The target is the plasmid mobilization relaxosome protein MobC from Coriobacteriales, or possibly one domain of it.

Target sequence: MPRPVQLHVMLSEEEMSSLRSLANLLGTTVSDTVRLLARAGATAPMGAAAGVLVLDRRTLAAYVRNVRSLGHLLNQSTHALNAIAKAVRESGVDALDLAEAMEGVTYGLDEVRRDAAEVRRQAAELTGMPVVFGE

Starting minibinder sequence: SEESEEEKEEAEEFAEEIRELQEEVEKDAEKNVKALKELIKEASKSDSGDAKAIKEAAEALLEKHEEFFEFQFLVLEAFLEKL

Computed backbone of the complex, before any changes:
């Protein structure tokens, strides 16, 4: 896809670092991130441009549910970690199934990571930002 | 789009609910970090290979913990600023 126009801009180190962080989070390049932000700004609803956000209630409900799920999964992981620590303290580290319990915690925290990515996608949708999270 | 004072009030109450929920998740994440650190401490009291494996697994999870939440809170803060 041809992009015949160039943009030349001087950025502070902090501004560039923020763009690199956002690009990394979106799984894309800094150049693509700038293009995405430009498209989002050009297509934002007039209410958003005027500081009024039009919220999709279905997406908000899903967002709230998923944020609560993150807390729940974290609490489950914490309880499992405390149980493992108790077993280590009371029965020693050769208690059978401690490795399996650690694998369960690892799986649960990977689930938290996946759910957090979905929450980030939903937040971007609600703000009118383009979504590029590995989709 | 149309605004009413009632709709603005509902949006502000919803934003506050989301902020409180985010604070709760942040506290849950802090408790998770504490649990990981305590497990590492207990596993460090033993020189066995099993204790080392548990310690290393917990250290790996602790290292990944900021990926789970630093980005989450960055995006959420940007969202709340637009409300």
């Amino acid at each position: 896809m041809p992009r015949p126009v160039q943009l030349h801009v001087m950025l502070s180190e902090e501004e560039m670092s923020s763009l690199r962080s956002l690009a990394n989070l979106l799984g894309t390049t800094v150049s693509d991130t700038v293009r995405l932000l430009a498209r989002a700004g050009a297509t934002a609803p007039m209410g958003a441009a005027a500081g009024v956000l039009v919220l999709d209630r279905r997406t908000l409900a899903a967002y709230v549910r998923n944020v609560r799920s993150l807390g729940h999964l974290l609490n489950q992981s914490t309880h499992a970690l405390n149980a493992i620590a108790k077993a280590v303290r009371e029965s020693g580290v050769d208690a059978l199934d401690l490795a399996e319990a650690m694998e369960g915690v690892t799986y649960g925290l990977d689930e938290v990571r996946r759910d957090a990515a979905e929450v980030r996608r939903q937040a971007a949708e609600l703000t009118g930002m383009p979504v590029v999270f590995g989709e | 789009s149309e605004e009413s004072e009632e709709e603005k009030e509902e949006a502000e109450e919803f934003a506050e609910e989301i902020r409180e929920l985010q604070e709760e998740v942040e506290k849950d994440a802090e408790k998770n970090v504490k649990a990981l650190k305590e497990l590492i401490k207990e596993a460090s009291k033993s020189d066995s290979g099993d204790a080392k494996a548990i310690k290393e697994a917990a250290e790996a999870l602790l290292e990944k913990h900021e990926e789970f939440f630093e980005f989450q809170f960055l995006v959420l803060e940007a969202f709340l600023e637009k409300l």

All structures and binding effects described here are computed predictions, not measurements.

Round 1 makes two substitutions in the binder's first helix, Asn32→Gln and Leu39→Tyr. Asn32 hydrogen-bonds to target Leu74, Ser77 and Thr78, while Leu39 rests against target Ile84, Ala85 and Met102. Introduced into the starting design, the pair produces a large predicted loss in binding. No reliable complex emerges. Both replacements are larger, so crowding is plausible at either site.

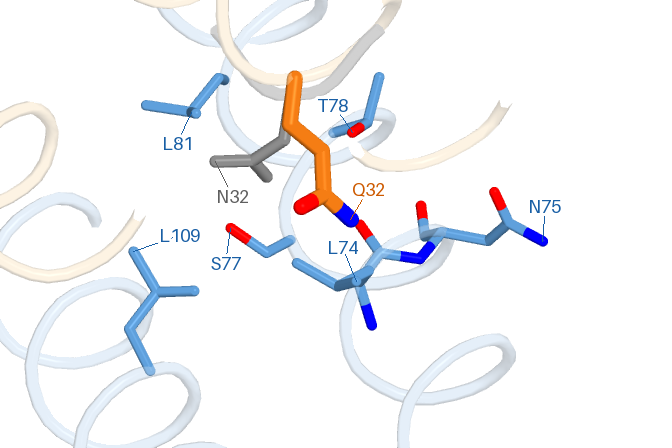
Asn32→Gln near target Leu74, Ser77 and Thr78, with the old side chain gray, the new one orange and target residues blue. In every panel, a dashed line is a polar contact in that particular model; a bond that most other predictions lack is treated as absent in the text.

Round 2 combines Leu21→Met with Phe79→Ile. Leu21 lies against target Val64, Val67 and Arg68, and Phe79, in the second helix, grazes target Leu55 and Leu60. When binding is modelled, the pair hurts it. Met21 keeps the same partners and Ile79 meets Leu60, so the contacts do not explain the loss.

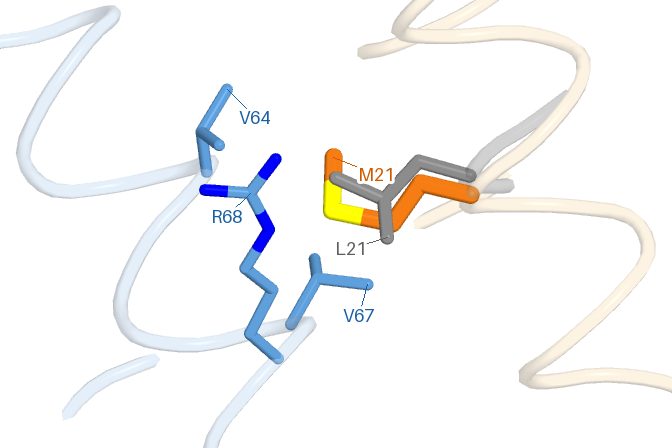
Leu21→Met beside target Val64, Val67 and Arg68.

Round 3 tests Asn32→Val alone, at the residue hydrogen-bonded to target Leu74, Ser77 and Thr78. Against the starting design, predicted binding is stronger, and this variant becomes the current lead. The binder shifts, and Val32 packs against target Leu74 and Leu109 while keeping its backbone hydrogen bond to Thr78. Burying a polar amide carries a cost in lost water contacts, so a compact hydrophobic group probably suits this leucine-lined spot better.

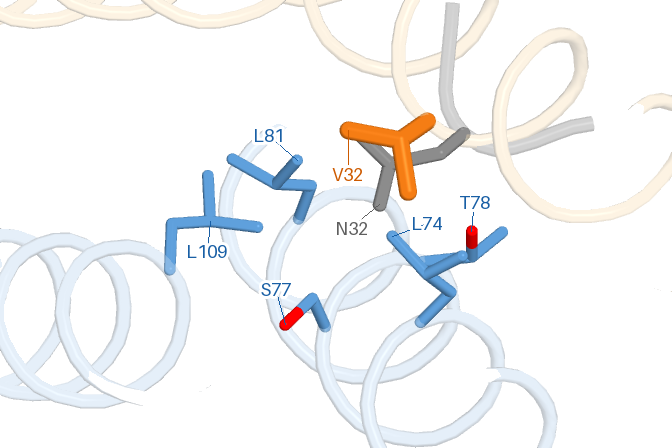
Asn32→Val among target Leu74, Thr78 and Leu109.

Round 4 pairs Glu10→Arg with Ala58→Lys. Glu10 forms a salt bridge with target Arg57, and Ala58 lightly touches target Met102. The predicted consequence is that binding worsens sharply. The model finds no dependable placement. Arg10 may repel its former partner, and Lys58 may be too long for its site.

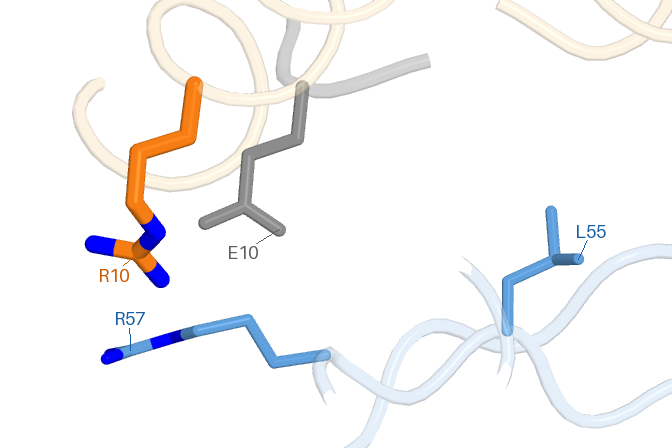
Glu10→Arg near target Leu55 and Arg57.

Round 5 brings Ala11→Ile, Ile18→Trp and Asp28→Tyr. The old residues respectively brush target Leu53, pack against Tyr63 and lean on Leu74. Predicted affinity goes far down. Yet Ile11 reaches target Phe133, Trp18 adds Val64 and Val67, and Tyr28 adds Gly71 and Asn75. Touching more of the target evidently need not mean fitting it better.

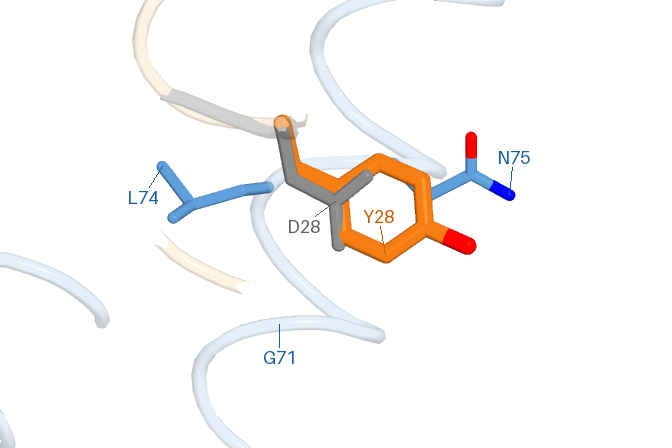
Asp28→Tyr beside target Gly71, Leu74 and Asn75.

Round 6 tries Ile18→Phe and Leu21→Trp, where Ile18 meets target Tyr63 and Leu21 meets target Val64, Val67 and Arg68. Binding drops steeply, per the model. Phe18 gains target Leu60 and Val64, but Trp21 loses Val67 and the binder moves. Its Glu38 forms a salt bridge with target Arg89, while its Glu10 loses the one with Arg57. The rings may be too bulky for the original seating.

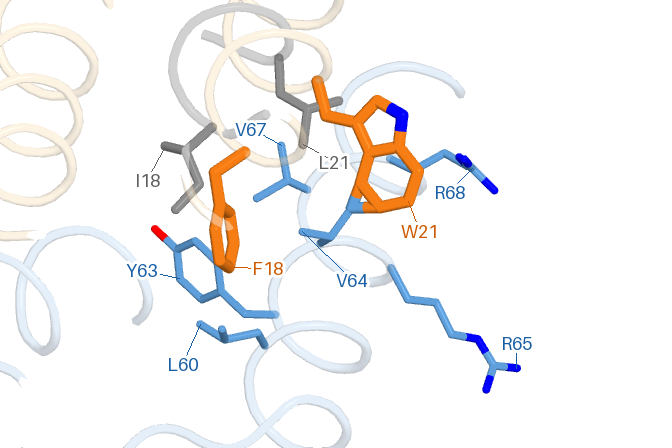
Ile18→Phe and Leu21→Trp near target Tyr63, Val64, Val67 and Arg68.

Round 7 is Ala58→Asp alone, at the light contact with target Met102. Introduced into the current lead, it produces a large loss in computed binding. No trustworthy pose remains. As with lysine earlier, a larger, charged group probably fits poorly beside this hydrophobic surface.

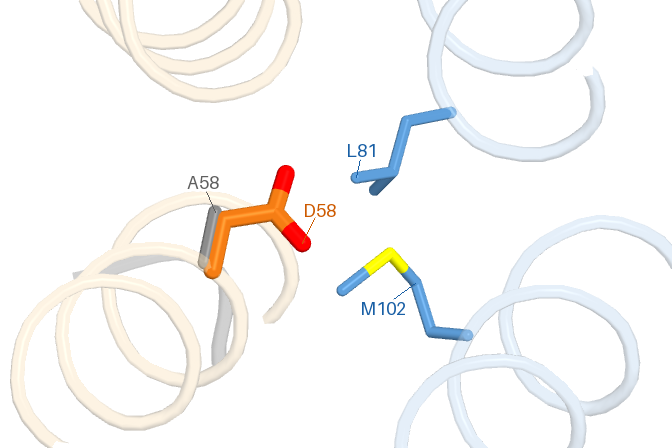
Ala58→Asp near target Leu81 and Met102.

Round 8 combines Leu39→Ser, Asp50→Asn and Leu74→Tyr in the binder. Leu39 contacts target Ile84, Ala85 and Met102, Asp50 contacts target Val93 and Ala95, and the binder's Leu74 has no lasting partner on the target. Evaluated together, they badly hurt predicted binding. The model cannot settle on a complex. Serine may leave a hydrophobic patch unfilled, though its effect is not isolated.

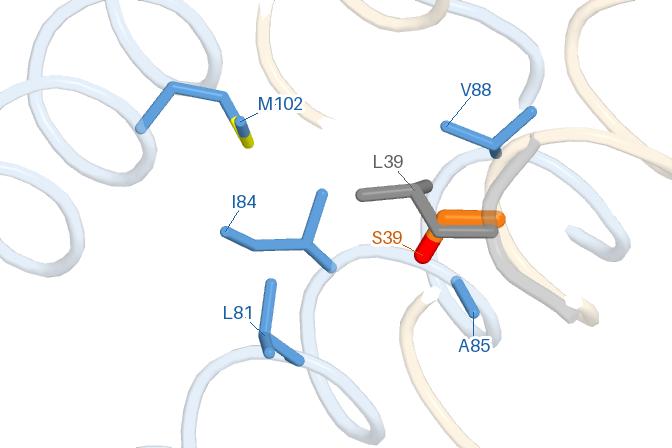
Leu39→Ser near target Ile84, Ala85 and Met102.

Round 9 makes Ala11→Val, Phe14→Leu and Leu36→His. Ala11 skims target Leu53, Phe14 sits on target Leu60, and Leu36 on target Leu81. Against the current lead, modelled binding is much weaker. Val11 meets target Leu55 and the other two keep their partners, but the binder shifts, gaining some contacts and losing others at target Val67, Met102 and Leu109. Polar histidine against Leu81 is one possible cause.

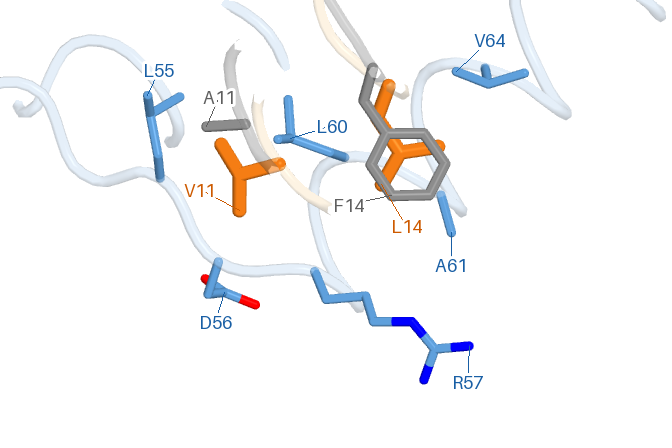
Phe14→Leu and Ala11→Val near target Leu55, Leu60 and Val64.

Round 10 introduces Asp28→Val, Ala58→Leu and Phe79→Ser. Asp28 touches target Leu74, Ala58 grazes target Met102, and Phe79 in the current lead rests on target Ala123, Leu126 and Thr127. Here predicted binding worsens greatly. No credible pose is found. Losing the ring at 79 and crowding position 58 are both reasonable suspects.

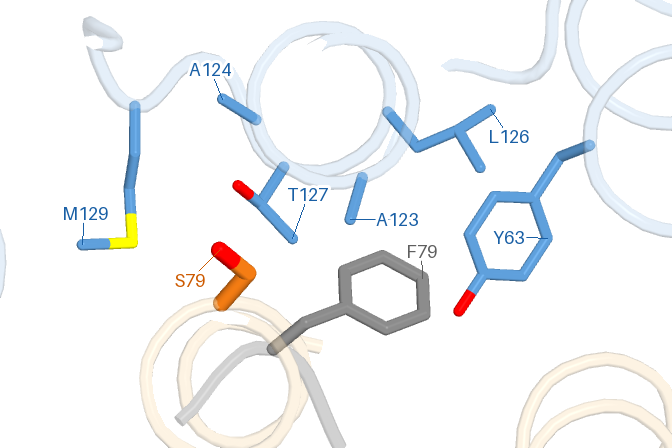
Phe79→Ser near target Ala123, Leu126 and Thr127.

Round 11 makes Leu39→Ile, Glu42→Gln and Lys82→Gln. Leu39 covers target Ile84, Ala85 and Met102, Glu42 forms a salt bridge with target Arg89, and Lys82 lies along target Met129. Expected affinity is far down. The binder has no reliable placement. Glutamine cannot supply the charge that pairs with Arg89, and isoleucine branches differently from leucine, so even conservative substitutions may disturb the fit.

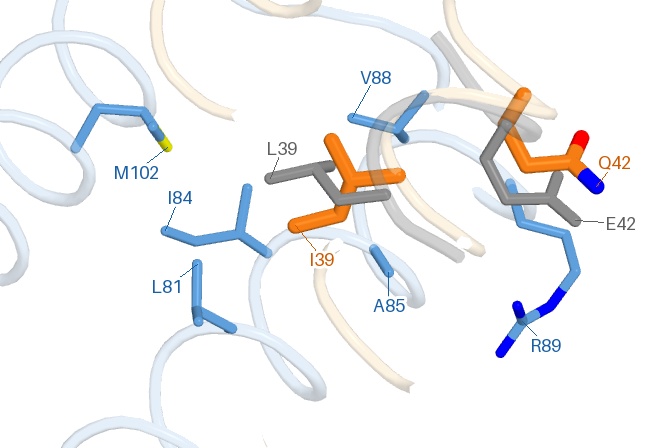
Leu39→Ile and Glu42→Gln near target Ile84, Ala85, Arg89 and Met102.

Round 12 tries Ala11→Arg and Lys64→Gln. Ala11 brushes target Leu53, while Lys64 forms a salt bridge with target Asp110 but also presses against the like-charged Arg113. Binding rises, per the model, and both substitutions join the current lead. Arg11 makes no persistent target contact, and Gln64 still packs against Arg113. Elsewhere, binder Gln22 and Gln72 gain hydrogen bonds to target Tyr63 and Arg120, respectively. Relieving the repulsion may outweigh losing the salt bridge, although neither substitution is tested alone.

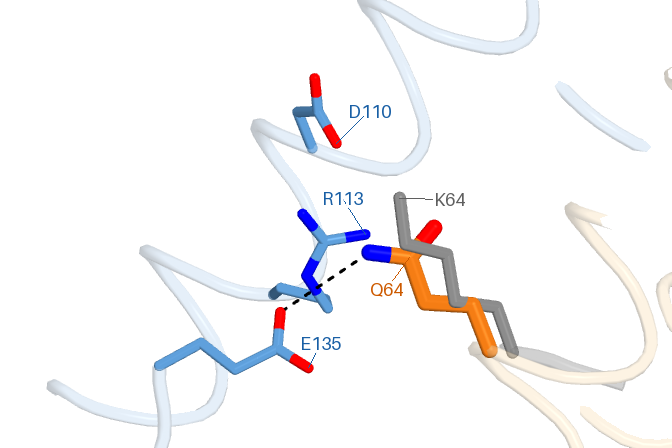
Lys64→Gln beside target Asp110 and Arg113.

Round 13 combines Ala29→Val, Leu36→Val and Phe79→Met. Ala29 just reaches target Leu74, Leu36 packs against target Leu81, and Phe79 contacts target Tyr63, Ala123, Leu126 and Thr127. Introduced into the current lead, the set produces a large predicted loss. No convincing complex forms. All three positions stay hydrophobic, which suggests that shape matters too.

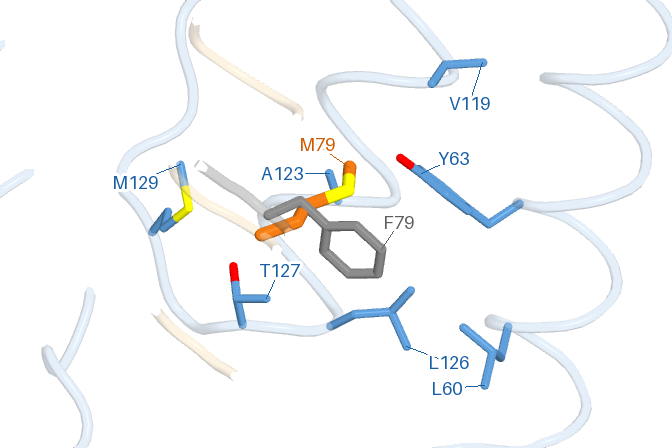
Phe79→Met near target Tyr63, Ala123, Leu126 and Thr127.

Round 14 tests Asp28→Met alone, at the contact with target Leu74. In the calculation, it hurts binding severely. Met28 adds target Gly71, but binder Val25, Val32 and Phe69 lose target Leu70, Leu109 and Val112, respectively. The longer side chain may prop the surfaces apart, as tyrosine may have done.

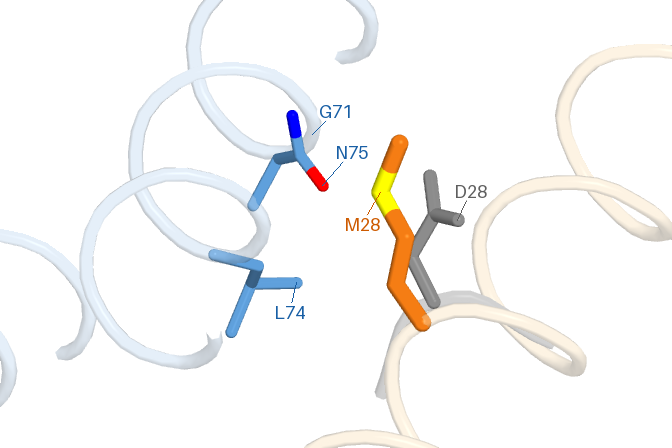
Asp28→Met beside target Gly71, Leu74 and Asn75.

Round 15 pairs Glu42→Gly, at the salt bridge with target Arg89, with Phe79→Tyr, at the patch around target Leu126. Against the current lead, predicted binding is far weaker. The binder shifts, leaving Gly42 only brushing target Val88 and Tyr79 only brushing target Leu55 and Leu60. Glycine removes the charge and tends to destabilize helices, while tyrosine's hydroxyl may not fit the old site.

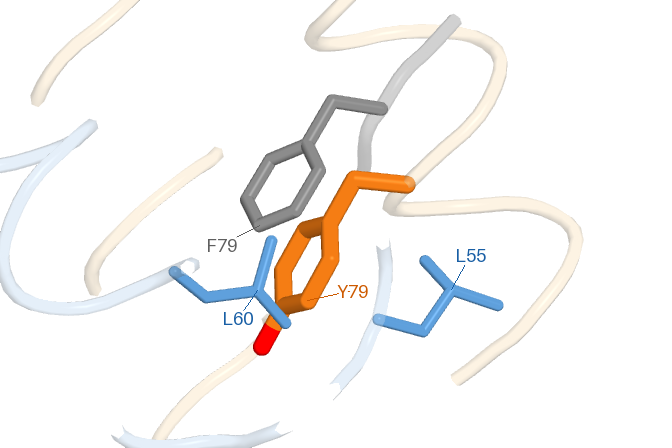
Phe79→Tyr near target Leu55 and Leu60.

Round 16 isolates Phe14→Leu, where the ring lies on target Leu60 and Val64. On its own, it worsens modelled binding. Leu14 keeps only Leu60, and binder Leu76 loses target Val119. The smaller side chain probably covers this hydrophobic surface less well, which may also have contributed in round 9.

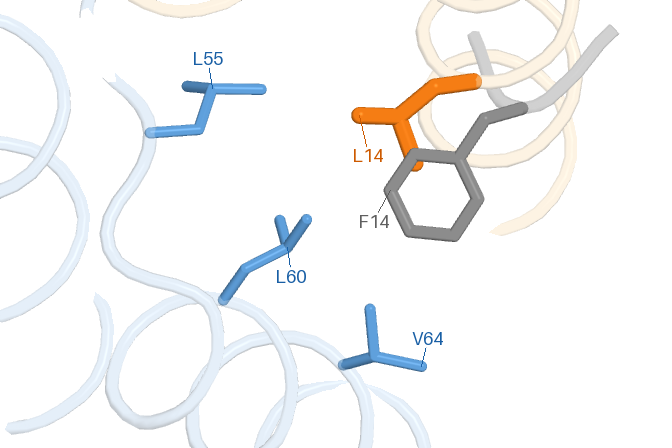
Phe14→Leu beside target Leu60 and Val64.

Round 17 makes Asp28→Ser, Phe71→Lys and Leu76→Met. Asp28 touches target Leu74, Phe71 touches target Arg120 and Val132, and Leu76 touches target Tyr63 and Val119. Predicted affinity goes up, and all three are carried forward. Ser28 keeps Leu74 and hydrogen-bonds to target Asn75. Lys71 and binder Val75 meet target Phe133, and Met76 lies against target Val67 and Val119. Some packing is lost, including binder Val32 against target Leu109. A small polar residue seems to suit position 28, but the credit cannot be divided.

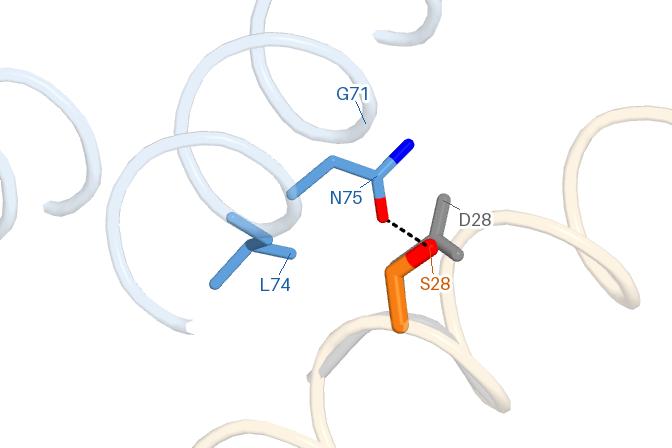
Asp28→Ser beside target Gly71, Leu74 and Asn75.

This variant is the best design overall, with a confidently modelled interface and far better predicted binding than the start. It carries Ala11→Arg, Asp28→Ser, Asn32→Val, Lys64→Gln, Phe71→Lys and Leu76→Met.

Final sequence: SEESEEEKEEREEFAEEIRELQEEVEKSAEKVVKALKELIKEASKSDSGDAKAIKEAAEALLEQHEEFFEKQFLVMEAFLEKL

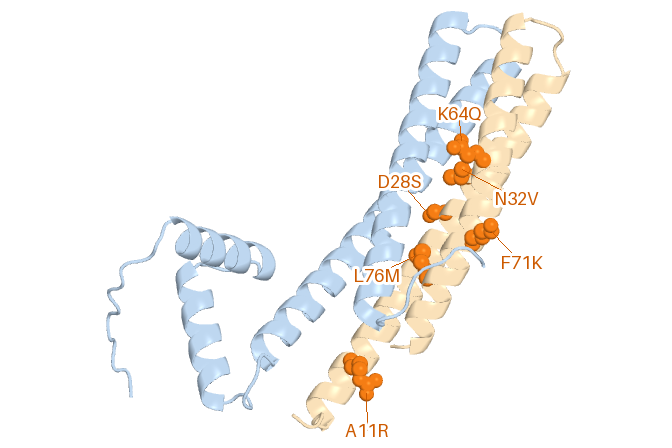
The final complex, with the target pale blue, the binder pale orange and the side chains that differ from the start shown as orange spheres.

For this target, the predictions favor well-fitted hydrophobic side chains along both binder helices. Single substitutions give the clearest evidence: Phe14 against target Leu60, compact Val32 against target Leu74, and small, uncharged Ala58 near target Met102. Combined substitutions suggest, less firmly, keeping Ile18 and Leu21 against target Val64 and Val67, Leu36 and Leu39 against the target's Leu81 to Ala85 stretch, and Phe79 against target Tyr63 and Leu126.

Among polar positions, the favored design has small Ser28 bonding to target Asn75, acidic Glu42 paired with target Arg89, neutral glutamine at 64 near target Arg113, and Gln22 and Gln72 bonding to target Tyr63 and Arg120. The predictions argue against a long side chain at 28 or aspartate at 58 and, more tentatively, against large rings at 18 and 21, any bulk at 58, and positive charges facing target Arg57 or Arg113.